The chemical problem at this site is how to cover a broad patch of hydrophobic side chains while also satisfying the backbone groups exposed among them and the charge at its edge. The target is acetoacetate decarboxylase from Bermanella marisrubri, and the binder is a nanobody. All structures and binding changes here come from computed predictions of each variant's interface, not from measurement.

Target sequence: MEDAMTSIAPAPWSLEGSGYILLCRFSEEFIKNHAHMDPRLLRAFNGGLGTLMLVDYQQSNVGPYQELLLIPGRLRLDRRGYFHIPQIYVSSQDSIDNGRKNWGIPKRLATFKMEQKAGYEEIIVTSQEGSKGRFQFKPKGPRVPFTTALLPKAFKRLIQFDDADRCLLTQISGSGKMQWLKVQDINIEASLMAPVSKQHVLAAIKVPDFKLCFPTAEELDKQQLALSVTD

Starting nanobody: QVQLQESGGGLVQPGGSLRLSCAASGSFLFIFAMGWYRQAPGKQREQVATIIIFDYAIYADSVKGRFTISRDNAKNTVYLQMNSLKPEDTAVYYCNAKFTTGHTDLAESWGQGTQVTVSS

In silico complex, binder last:
Amino acid sequence: MEDAMTSIAPAPWSLEGSGYILLCRFSEEFIKNHAHMDPRLLRAFNGGLGTLMLVDYQQSNVGPYQELLLIPGRLRLDRRGYFHIPQIYVSSQDSIDNGRKNWGIPKRLATFKMEQKAGYEEIIVTSQEGSKGRFQFKPKGPRVPFTTALLPKAFKRLIQFDDADRCLLTQISGSGKMQWLKVQDINIEASLMAPVSKQHVLAAIKVPDFKLCFPTAEELDKQQLALSVTD
Amino acid sequence: QVQLQESGGGLVQPGGSLRLSCAASGSFLFIFAMGWYRQAPGKQREQVATIIIFDYAIYADSVKGRFTISRDNAKNTVYLQMNSLKPEDTAVYYCNAKFTTGHTDLAESWGQGTQVTVSS
């Protein structure tokens, strides 16, 4: 408790761990009703592929922690593509404080229980209010390397508003291994976050190890971005 | 089950061009990779070009700069533009798709193959 309140860890961050990435398709109506996005960014929502991610950081600038996050899909602003995280839980208060300060990421506290069961992996996420999400996964097949250097920039450009209403751009990089993942079950109470279900999932992978870099964010000109948004 | 319909093969002179097409149809949840493999007589089948999600393309070294893969998402169709063709490009070209079915199960389909012959 005391250590979380005193830890300051500015960008850049180097992180290592494992995770689960669920590639999803969300309707505009689902995102409007459930993602709770800033209206300025919701107007920029351009469909495409979204994700739900569960991450077990084994090393970070604030020590180990776990994370559950939603990416609704592609945003288009000023003829450029971005991704955005409107809903995210982490298990570390230090991650919350520094993530909000460094990148405008709206982290909230939750507890994570990750267990290997007979034939599948189970993750239970519980918010401070007692809302729950449960995930059951079966990793399958060989592990293969990947790098984000090969992805389009739109999937590496994170856009967030911080607590001072600054518009922040963070260009993320990373590499690791991936293997196929069967999603056995997803049950998310709507009080926790957008109630993503198996029907939204198009494909899923396990990332059994990765390295990730979150650099110092750049402030973007909100006036210029507003002028690029069409009505 | 995904069915793949190939077209565009044929006979061409060295330095010429051909464009292959492969249309995917049938029952699937999500096609995450489509592409082309080729097999010359007496040789093993080799990857030529693959397009994955976000239109990221992967090429064999022997075809980089000469071949371009592209995708029409509305038609679930991929195209292989083959320029500056050489006799060593002579092969049967097979379309491949990797996709998910219900409950995110992996599956793979192959086309029947189309002959490409580059003859001086």
């Amino acid at each position: 408790m005391e250590d979380a309140m005193t830890s300051i860890a500015p960008a850049p961050w180097s992180l290592e761990g494992s995770g689960y990435i669920l590639l999803c398709r969300f309707s505009e109506e689902f995102i409007k009703n459930h993602a709770h996005m800033d209206p300025r960014l919701l107007r920029a929502f351009n469909g495409g592929l979204g994700t739900l991610m569960l991450v077990d950081y084994q090393q970070s600038n604030v020590g180990p922690y776990q994370e559950l996050l939603l990416i609704p899909g592609r945003l288009r602003l000023d003829r450029r593509g971005y991704f955005h995280i409107p809903q995210i839980y982490v298990s570390s208060q230090d991650s919350i404080d520094n993530g909000r300060k460094n990148w405008g990421i709206p982290k909230r506290l939750a507890t994570f229980k990750m267990e290997q069961k007979a034939g599948y992996e189970e993750i239970i996420v519980t918010s401070q209010e007692g809302s729950k999400g449960r995930f059951q996964f079966k990793p399958k097949g060989p592990r293969v390397p990947f790098t984000t250097a090969l992805l389009p920039k739109a999937f590496k450009r994170l856009i967030q508003f911080d607590d001072a209403d600054r518009c922040l751009l963070t260009q993320i990089s990373g590499s690791g291994k991936m293997q196929w993942l069967k999603v056995q079950d997803i049950n998310i109470e709507a009080s926790l976050m957008a109630p993503v279900s198996k029907q939204h999932v198009l494909a899923a992978i396990k990332v059994p190890d990765f390295k990730l870099c979150f650099p110092t964010a750049e402030e973007l000109d909100k006036q210029q971005l507003a002028l690029s948004v069409t009505d | 089950q995904v069915q793949l319909q190939e077209s565009g093969g044929g006979l061409v002179q060295p330095g010429g061009s051909l464009r292959l097409s492969c249309a995917a149809s049938g029952s699937f949840l999500f096609i995450f990779a489509m592409g082309w493999y080729r097999q010359a007589p007496g040789k093993q089948r080799e990857q030529v070009a693959t397009i994955i999600i976000f239109d990221y393309a992967i090429y064999a070294d022997s075809v980089k700069g000469r071949f371009t893969i592209s995708r029409d998402n509305a038609k679930n169709t991929v195209y292989l533009q083959m320029n500056s063709l050489k006799p060593e490009d002579t092969a049967v070209y097979y379309c491949n798709a990797k996709f998910t079915t219900g409950h995110t199960d992996l599956a793979e389909s192959w086309g029947q193959g189309t002959q490409v012959t580059v003859s001086s």

Numbering is sequential along each chain and follows no antibody scheme. In the starting model, the binder's CDR1 lies against target Leu23, Trp180 and Leu202, while CDR2 reaches target Leu49, Leu150, Pro152 and Phe155. CDR3 meets the target strands carrying Trp180 and Leu202, adding hydrogen bonds and a salt bridge. Each variant is made from the best design so far, called the parent sequence, and compared with it.

With p.Thr104Ile + p.Leu106Thr in CDR3, predicted affinity falls. In the parent sequence, Thr104 hydrogen-bonds to target Trp180 through its own backbone and also to the backbone of target Val183, while binder Leu106 rests on Trp180. The variant has no reliable pose. Losing a hydroxyl at one position or nonpolar surface at the other could be responsible, and neither replacement is kept.

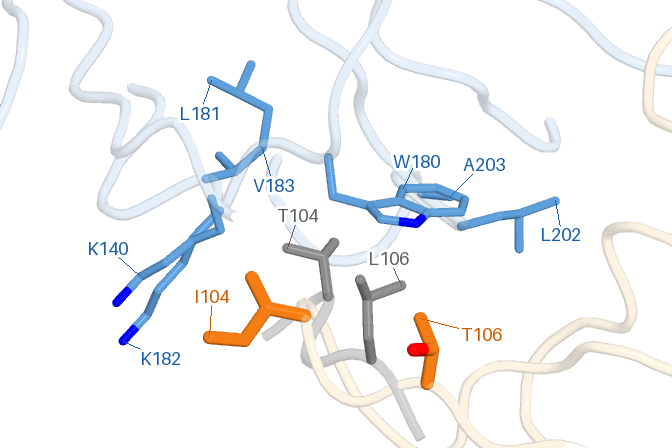
Close-up of p.Thr104Ile + p.Leu106Thr, with old side chains gray, new ones orange, and target residues, including Trp180 and Val183, blue. Here and below, any dashes link polar atoms that lie close in one sampled model; the text goes by what most predictions agree on, which may be fewer bonds.

The CDR1 replacement p.Phe32Met improves the modelled interface. Phenylalanine touches target Trp180, whereas methionine also reaches Ala203, perhaps because a flexible chain fits here better than a rigid ring. Elsewhere, binder Phe30, Ala33 and Ile52 gain contacts with target Ala203, Trp180 and Met178, respectively, while binder Phe54 leaves target Pro152 and binder Thr100 leaves Trp180. This variant becomes the parent sequence.

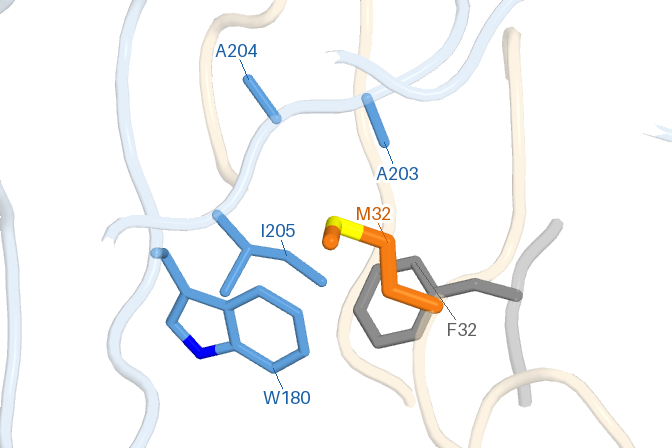
The p.Phe32Met replacement beside target Trp180, Ala203, Ala204 and Ile205.

Predicted binding is far weaker with p.Tyr56Asn + p.Asp105Leu. In the parent sequence, Tyr56 of CDR2 lies against target Phe146, Thr147 and Leu150 and hydrogen-bonds to the Thr147 backbone, while Asp105 of CDR3 forms a salt bridge with target Lys182. Asparagine lacks the ring's reach and leucine lacks the charge, so either could explain why the variant cannot be placed with confidence. Both are discarded.

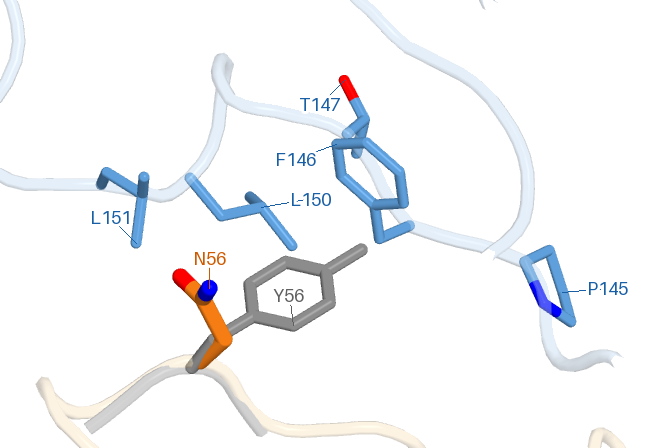
The p.Tyr56Asn replacement, laid onto the parent sequence's pose, near target Phe146, Thr147 and Leu150.

On its own, p.Thr104Val is predicted to destabilize the complex greatly, and it is dropped. Binder Thr104 now sits against target Val183 and Val201 and hydrogen-bonds to the Val183 backbone, but with valine no dependable pose emerges. Valine has nearly the shape of threonine, with a methyl in place of the hydroxyl, which suggests that the polar group is what counts.

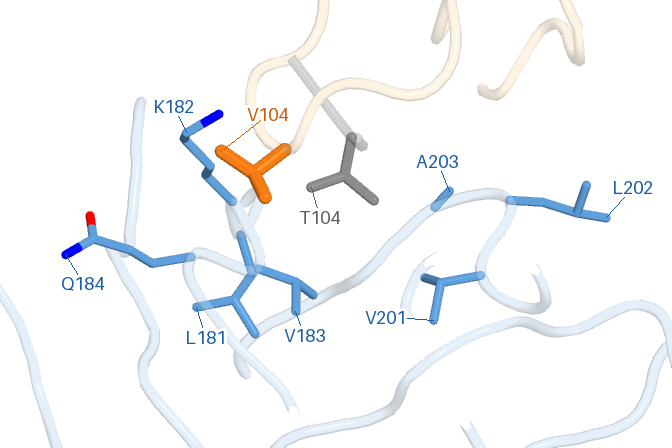
The p.Thr104Val replacement, overlaid on the parent sequence's pose, with target Val183 and Val201.

For p.Leu29Arg + p.Ile52Phe, predicted affinity rises. In CDR1, Arg29 keeps leucine's contact with target Leu202 and adds hydrogen bonds to the backbone of target Gln199 and Val201. Arginine suits such a spot, having a nonpolar stem and a tip that can donate to carbonyls. In CDR2, Phe52 touches target Met178 as isoleucine did. Binder Phe30 and Ala33 lose their recently gained contacts. The share of each replacement is unknown, and both enter the parent sequence.

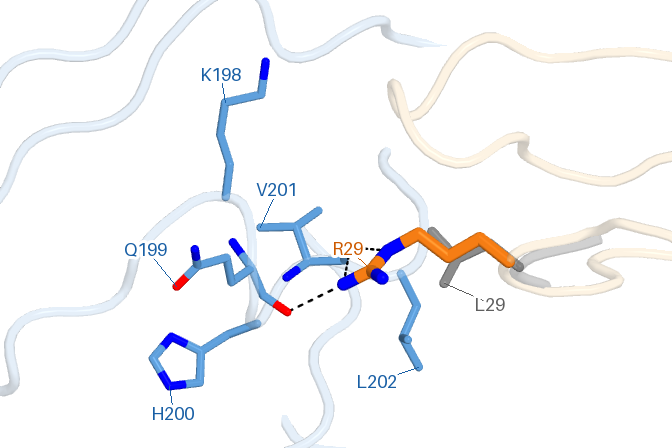
The p.Leu29Arg replacement beside target Gln199, Val201 and Leu202.

The modelled interface deteriorates sharply with p.Arg29His + p.Met32His. Binder His29 retains the contact with target Leu202 and the bond to Val201 but loses the bond to Gln199. Binder His32 touches target Trp180 and Ala203, just as methionine does. These modest differences hardly explain so large a fall, although a polar ring may be costly in the hydrophobic setting of position 32. The parent sequence stands.

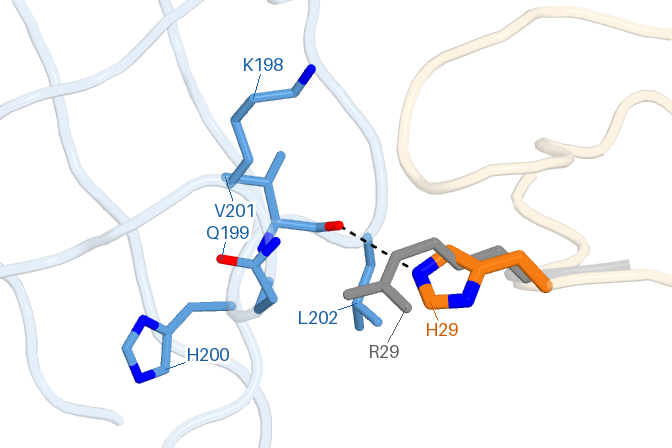
The p.Arg29His replacement along target Lys198 to Leu202.

In CDR2, p.Phe54Tyr + p.Tyr56Lys is expected to hurt badly and is not retained. In the parent sequence, Phe54 nestles against target Leu49 and Phe155, and Tyr56 covers target Phe146, Leu150 and Leu151 while bonding to the Thr147 backbone. The variant's placement is uncertain, but adding a hydroxyl and a charge to these greasy surroundings plausibly carries a desolvation cost.

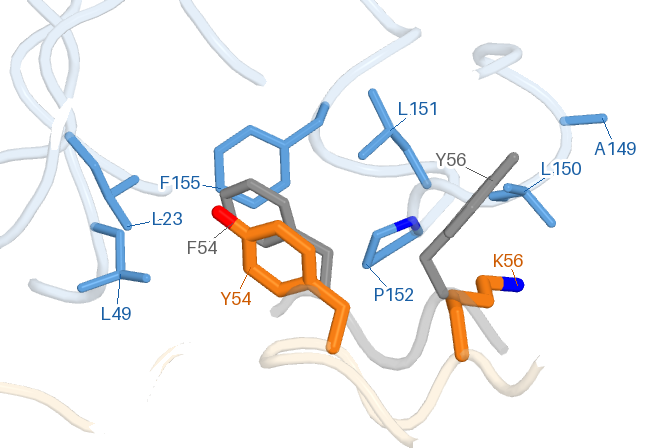
The p.Phe54Tyr + p.Tyr56Lys replacements among target Leu49, Leu150, Leu151 and Phe155.

Combining p.Thr100Asp + p.Asp105Glu in CDR3 makes predicted binding much weaker. Binder Thr100 ordinarily bonds to the backbone of target Leu202 and touches Ala203, an awkward setting for a carboxylate. Glutamate keeps the charge of binder Asp105, but its extra length may disturb the pairing with target Lys182. No trustworthy pose distinguishes these possibilities, and the pair is set aside.

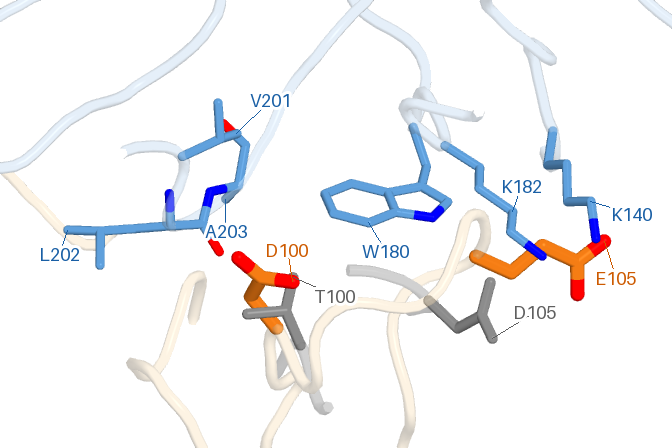
The p.Thr100Asp + p.Asp105Glu replacements, laid onto the parent sequence's pose, near target Lys182, Leu202 and Ala203.

With p.Asp105Leu alone, predicted affinity falls steeply. Leucine is close to aspartate in shape but cannot form the salt bridge to target Lys182, and the nanobody no longer settles into a convincing position. That points to the ion pair as an anchor, and this replacement could by itself account for the earlier fall alongside p.Tyr56Asn. Binder Asp105 stays.

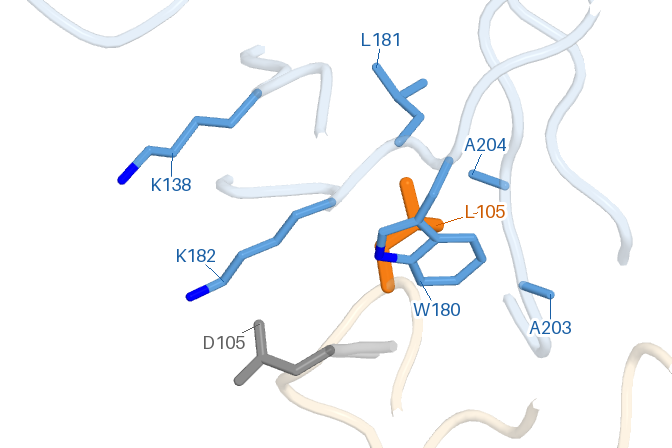
The p.Asp105Leu replacement, superimposed on the parent sequence's pose, beside target Trp180 and Lys182.

The variant p.Thr100Ile + p.Leu106Ile is predicted to destabilize the complex severely and is not carried forward. Its contacts cannot be read reliably. Isoleucine at binder position 100 offers no hydroxyl to the target Leu202 backbone, and at position 106 it branches closer to the main chain than leucine, possibly altering the fit on target Trp180.

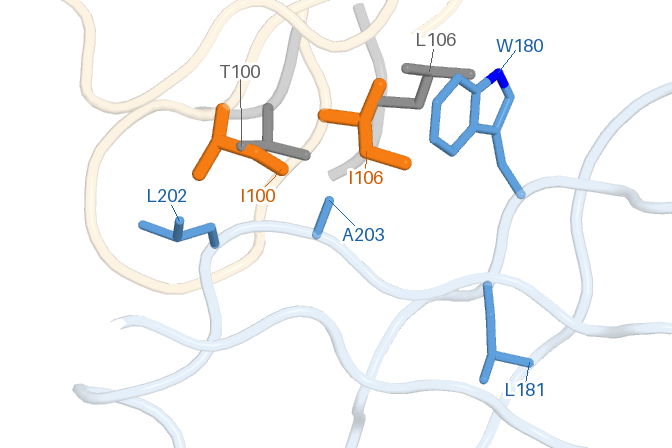
The p.Thr100Ile + p.Leu106Ile replacements with target Trp180, Leu181, Leu202 and Ala203.

For p.Tyr56Glu + p.Thr100Asp, predicted binding is far weaker. One carboxylate replaces the ring lying on target Phe146, Leu150 and Leu151, and the other replaces the threonine bonded to the target Leu202 backbone. Neither set of contacts offers a positive partner, which may be why no clear binding mode appears. The parent sequence is unchanged.

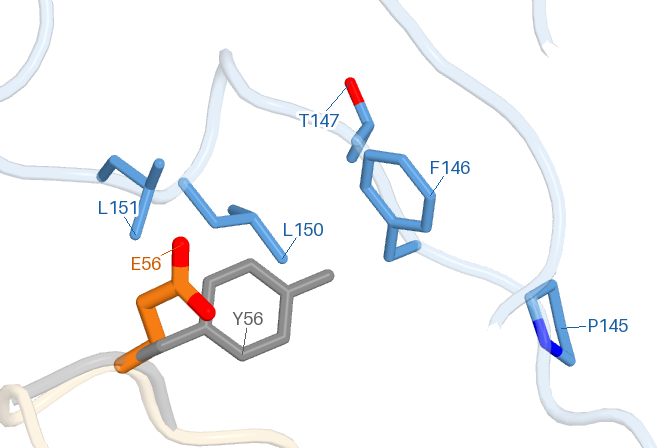
The p.Tyr56Glu replacement, laid onto the parent sequence's pose, near target Phe146, Thr147, Leu150 and Leu151.

The modelled interface deteriorates with p.Met32Phe + p.Phe52Leu. Restored to phenylalanine, binder residue 32 keeps target Trp180 but loses Ala203, and binder Leu52 only grazes target Met178. This agrees with the earlier preference for Met32, though looser packing at position 52 may contribute. Neither replacement is adopted.

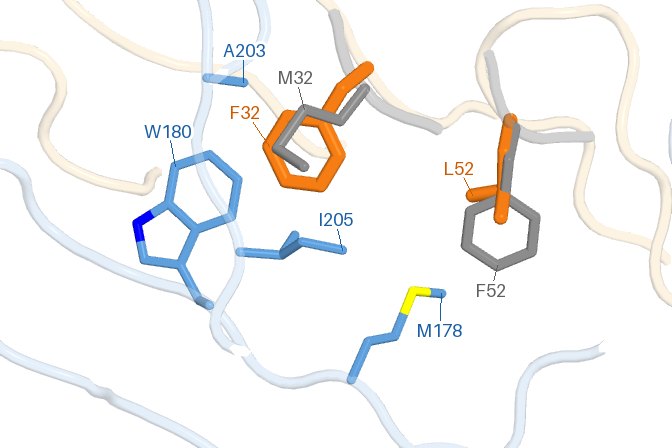
The p.Met32Phe + p.Phe52Leu replacements beside target Met178, Trp180 and Ala203.

Together, p.Asp105Val + p.Leu106Trp are expected to hurt a great deal. Valine removes the charge that pairs with target Lys182, and tryptophan puts a much larger group where leucine meets target Trp180. The variant finds no settled pose and is dropped. Since losing binder Asp105 is damaging on its own, this says little about the tryptophan.

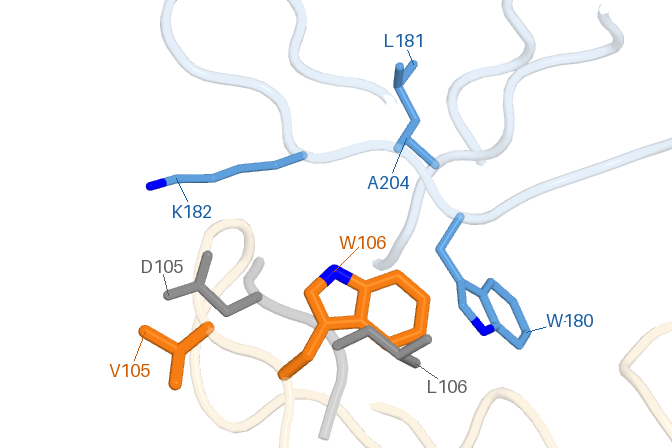
The p.Asp105Val + p.Leu106Trp replacements near target Trp180 and Lys182.

Predicted binding is stronger with p.Ile53Val + p.Leu106Met. In CDR2, Val53 keeps isoleucine's contact with target Leu23 and adds Leu49, while binder Phe54 also gains Leu23, as though the smaller side chain lets the loop sit closer. In CDR3, Met106 lies on target Trp180 as leucine did. The new contacts are in CDR2, but either replacement may supply the gain, and both join the parent sequence.

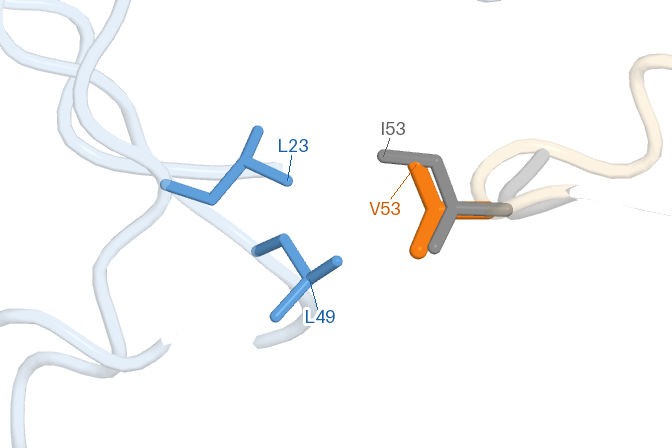
The p.Ile53Val replacement beside target Leu23 and Leu49.

With p.Phe52Ile + p.Tyr56Leu, predicted affinity falls a long way. Binder Ile52 makes no lasting target contact where phenylalanine touches Met178. Binder Leu56 still meets target Leu150 and Leu151 but gives up Phe146 and the bond to the Thr147 backbone. Binder Val53 also loses target Leu49, although binder Thr104 gains target Val201. Hydrophobicity alone seems insufficient at one or both of the changed positions, and the aromatic residues stay.

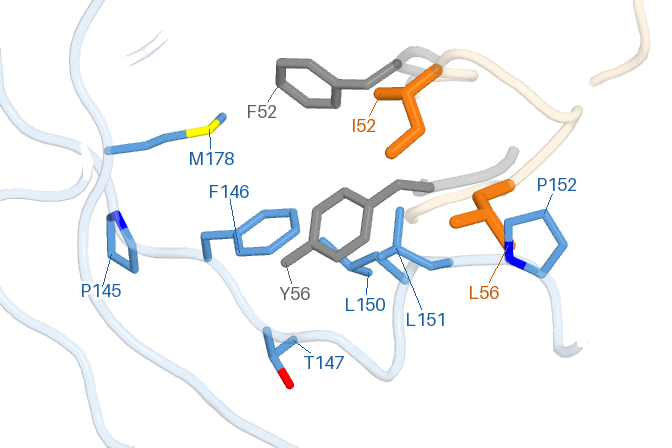
The p.Phe52Ile + p.Tyr56Leu replacements with target Phe146, Thr147, Leu150, Leu151 and Met178.

The best design overall carries p.Leu29Arg + p.Phe32Met + p.Ile52Phe + p.Ile53Val + p.Leu106Met. Its predicted binding is far stronger than that of the starting nanobody, although the interface is modelled with only moderate confidence.

Final sequence: QVQLQESGGGLVQPGGSLRLSCAASGSFRFIMAMGWYRQAPGKQREQVATIFVFDYAIYADSVKGRFTISRDNAKNTVYLQMNSLKPEDTAVYYCNAKFTTGHTDMAESWGQGTQVTVSS

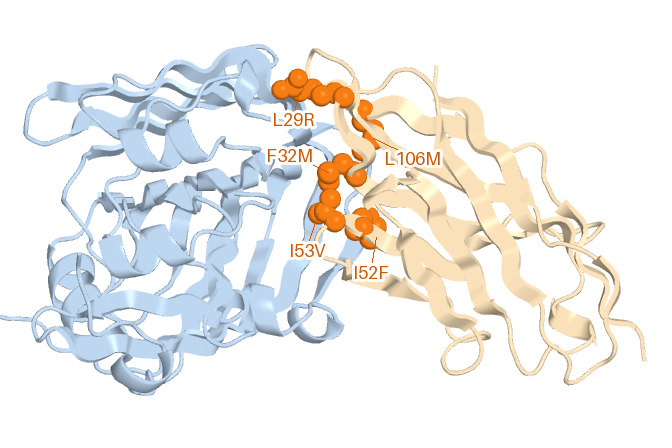
The whole final complex, with the target pale blue, the binder pale orange, and side chains that differ from the start as orange spheres.

The predictions favor a binder that combines close hydrophobic packing with well-placed polar anchors. In CDR3, the clearest needs are Asp105 opposite target Lys182 and the hydroxyl-bearing Thr104 beside the target Val183 backbone. In CDR1, flexible Met32 is preferred to phenylalanine against target Trp180. Single replacements support each of these choices.

The remaining preferences rest on paired replacements and are less certain. They favor binder Arg29 and Thr100 as hydrogen-bonding partners for the target backbone from Gln199 to Leu202, and methionine or leucine at binder position 106 on target Trp180. In CDR2, they favor compact Val53 between aromatic Phe52 and Phe54, with Tyr56 supplying both a ring and a hydrogen bond. Binder Phe30 adds nonpolar contact but is never varied. The predictions argue against stripping CDR3 of its polar anchors, shrinking the CDR2 aromatics, or putting charge against the target's hydrophobic patches.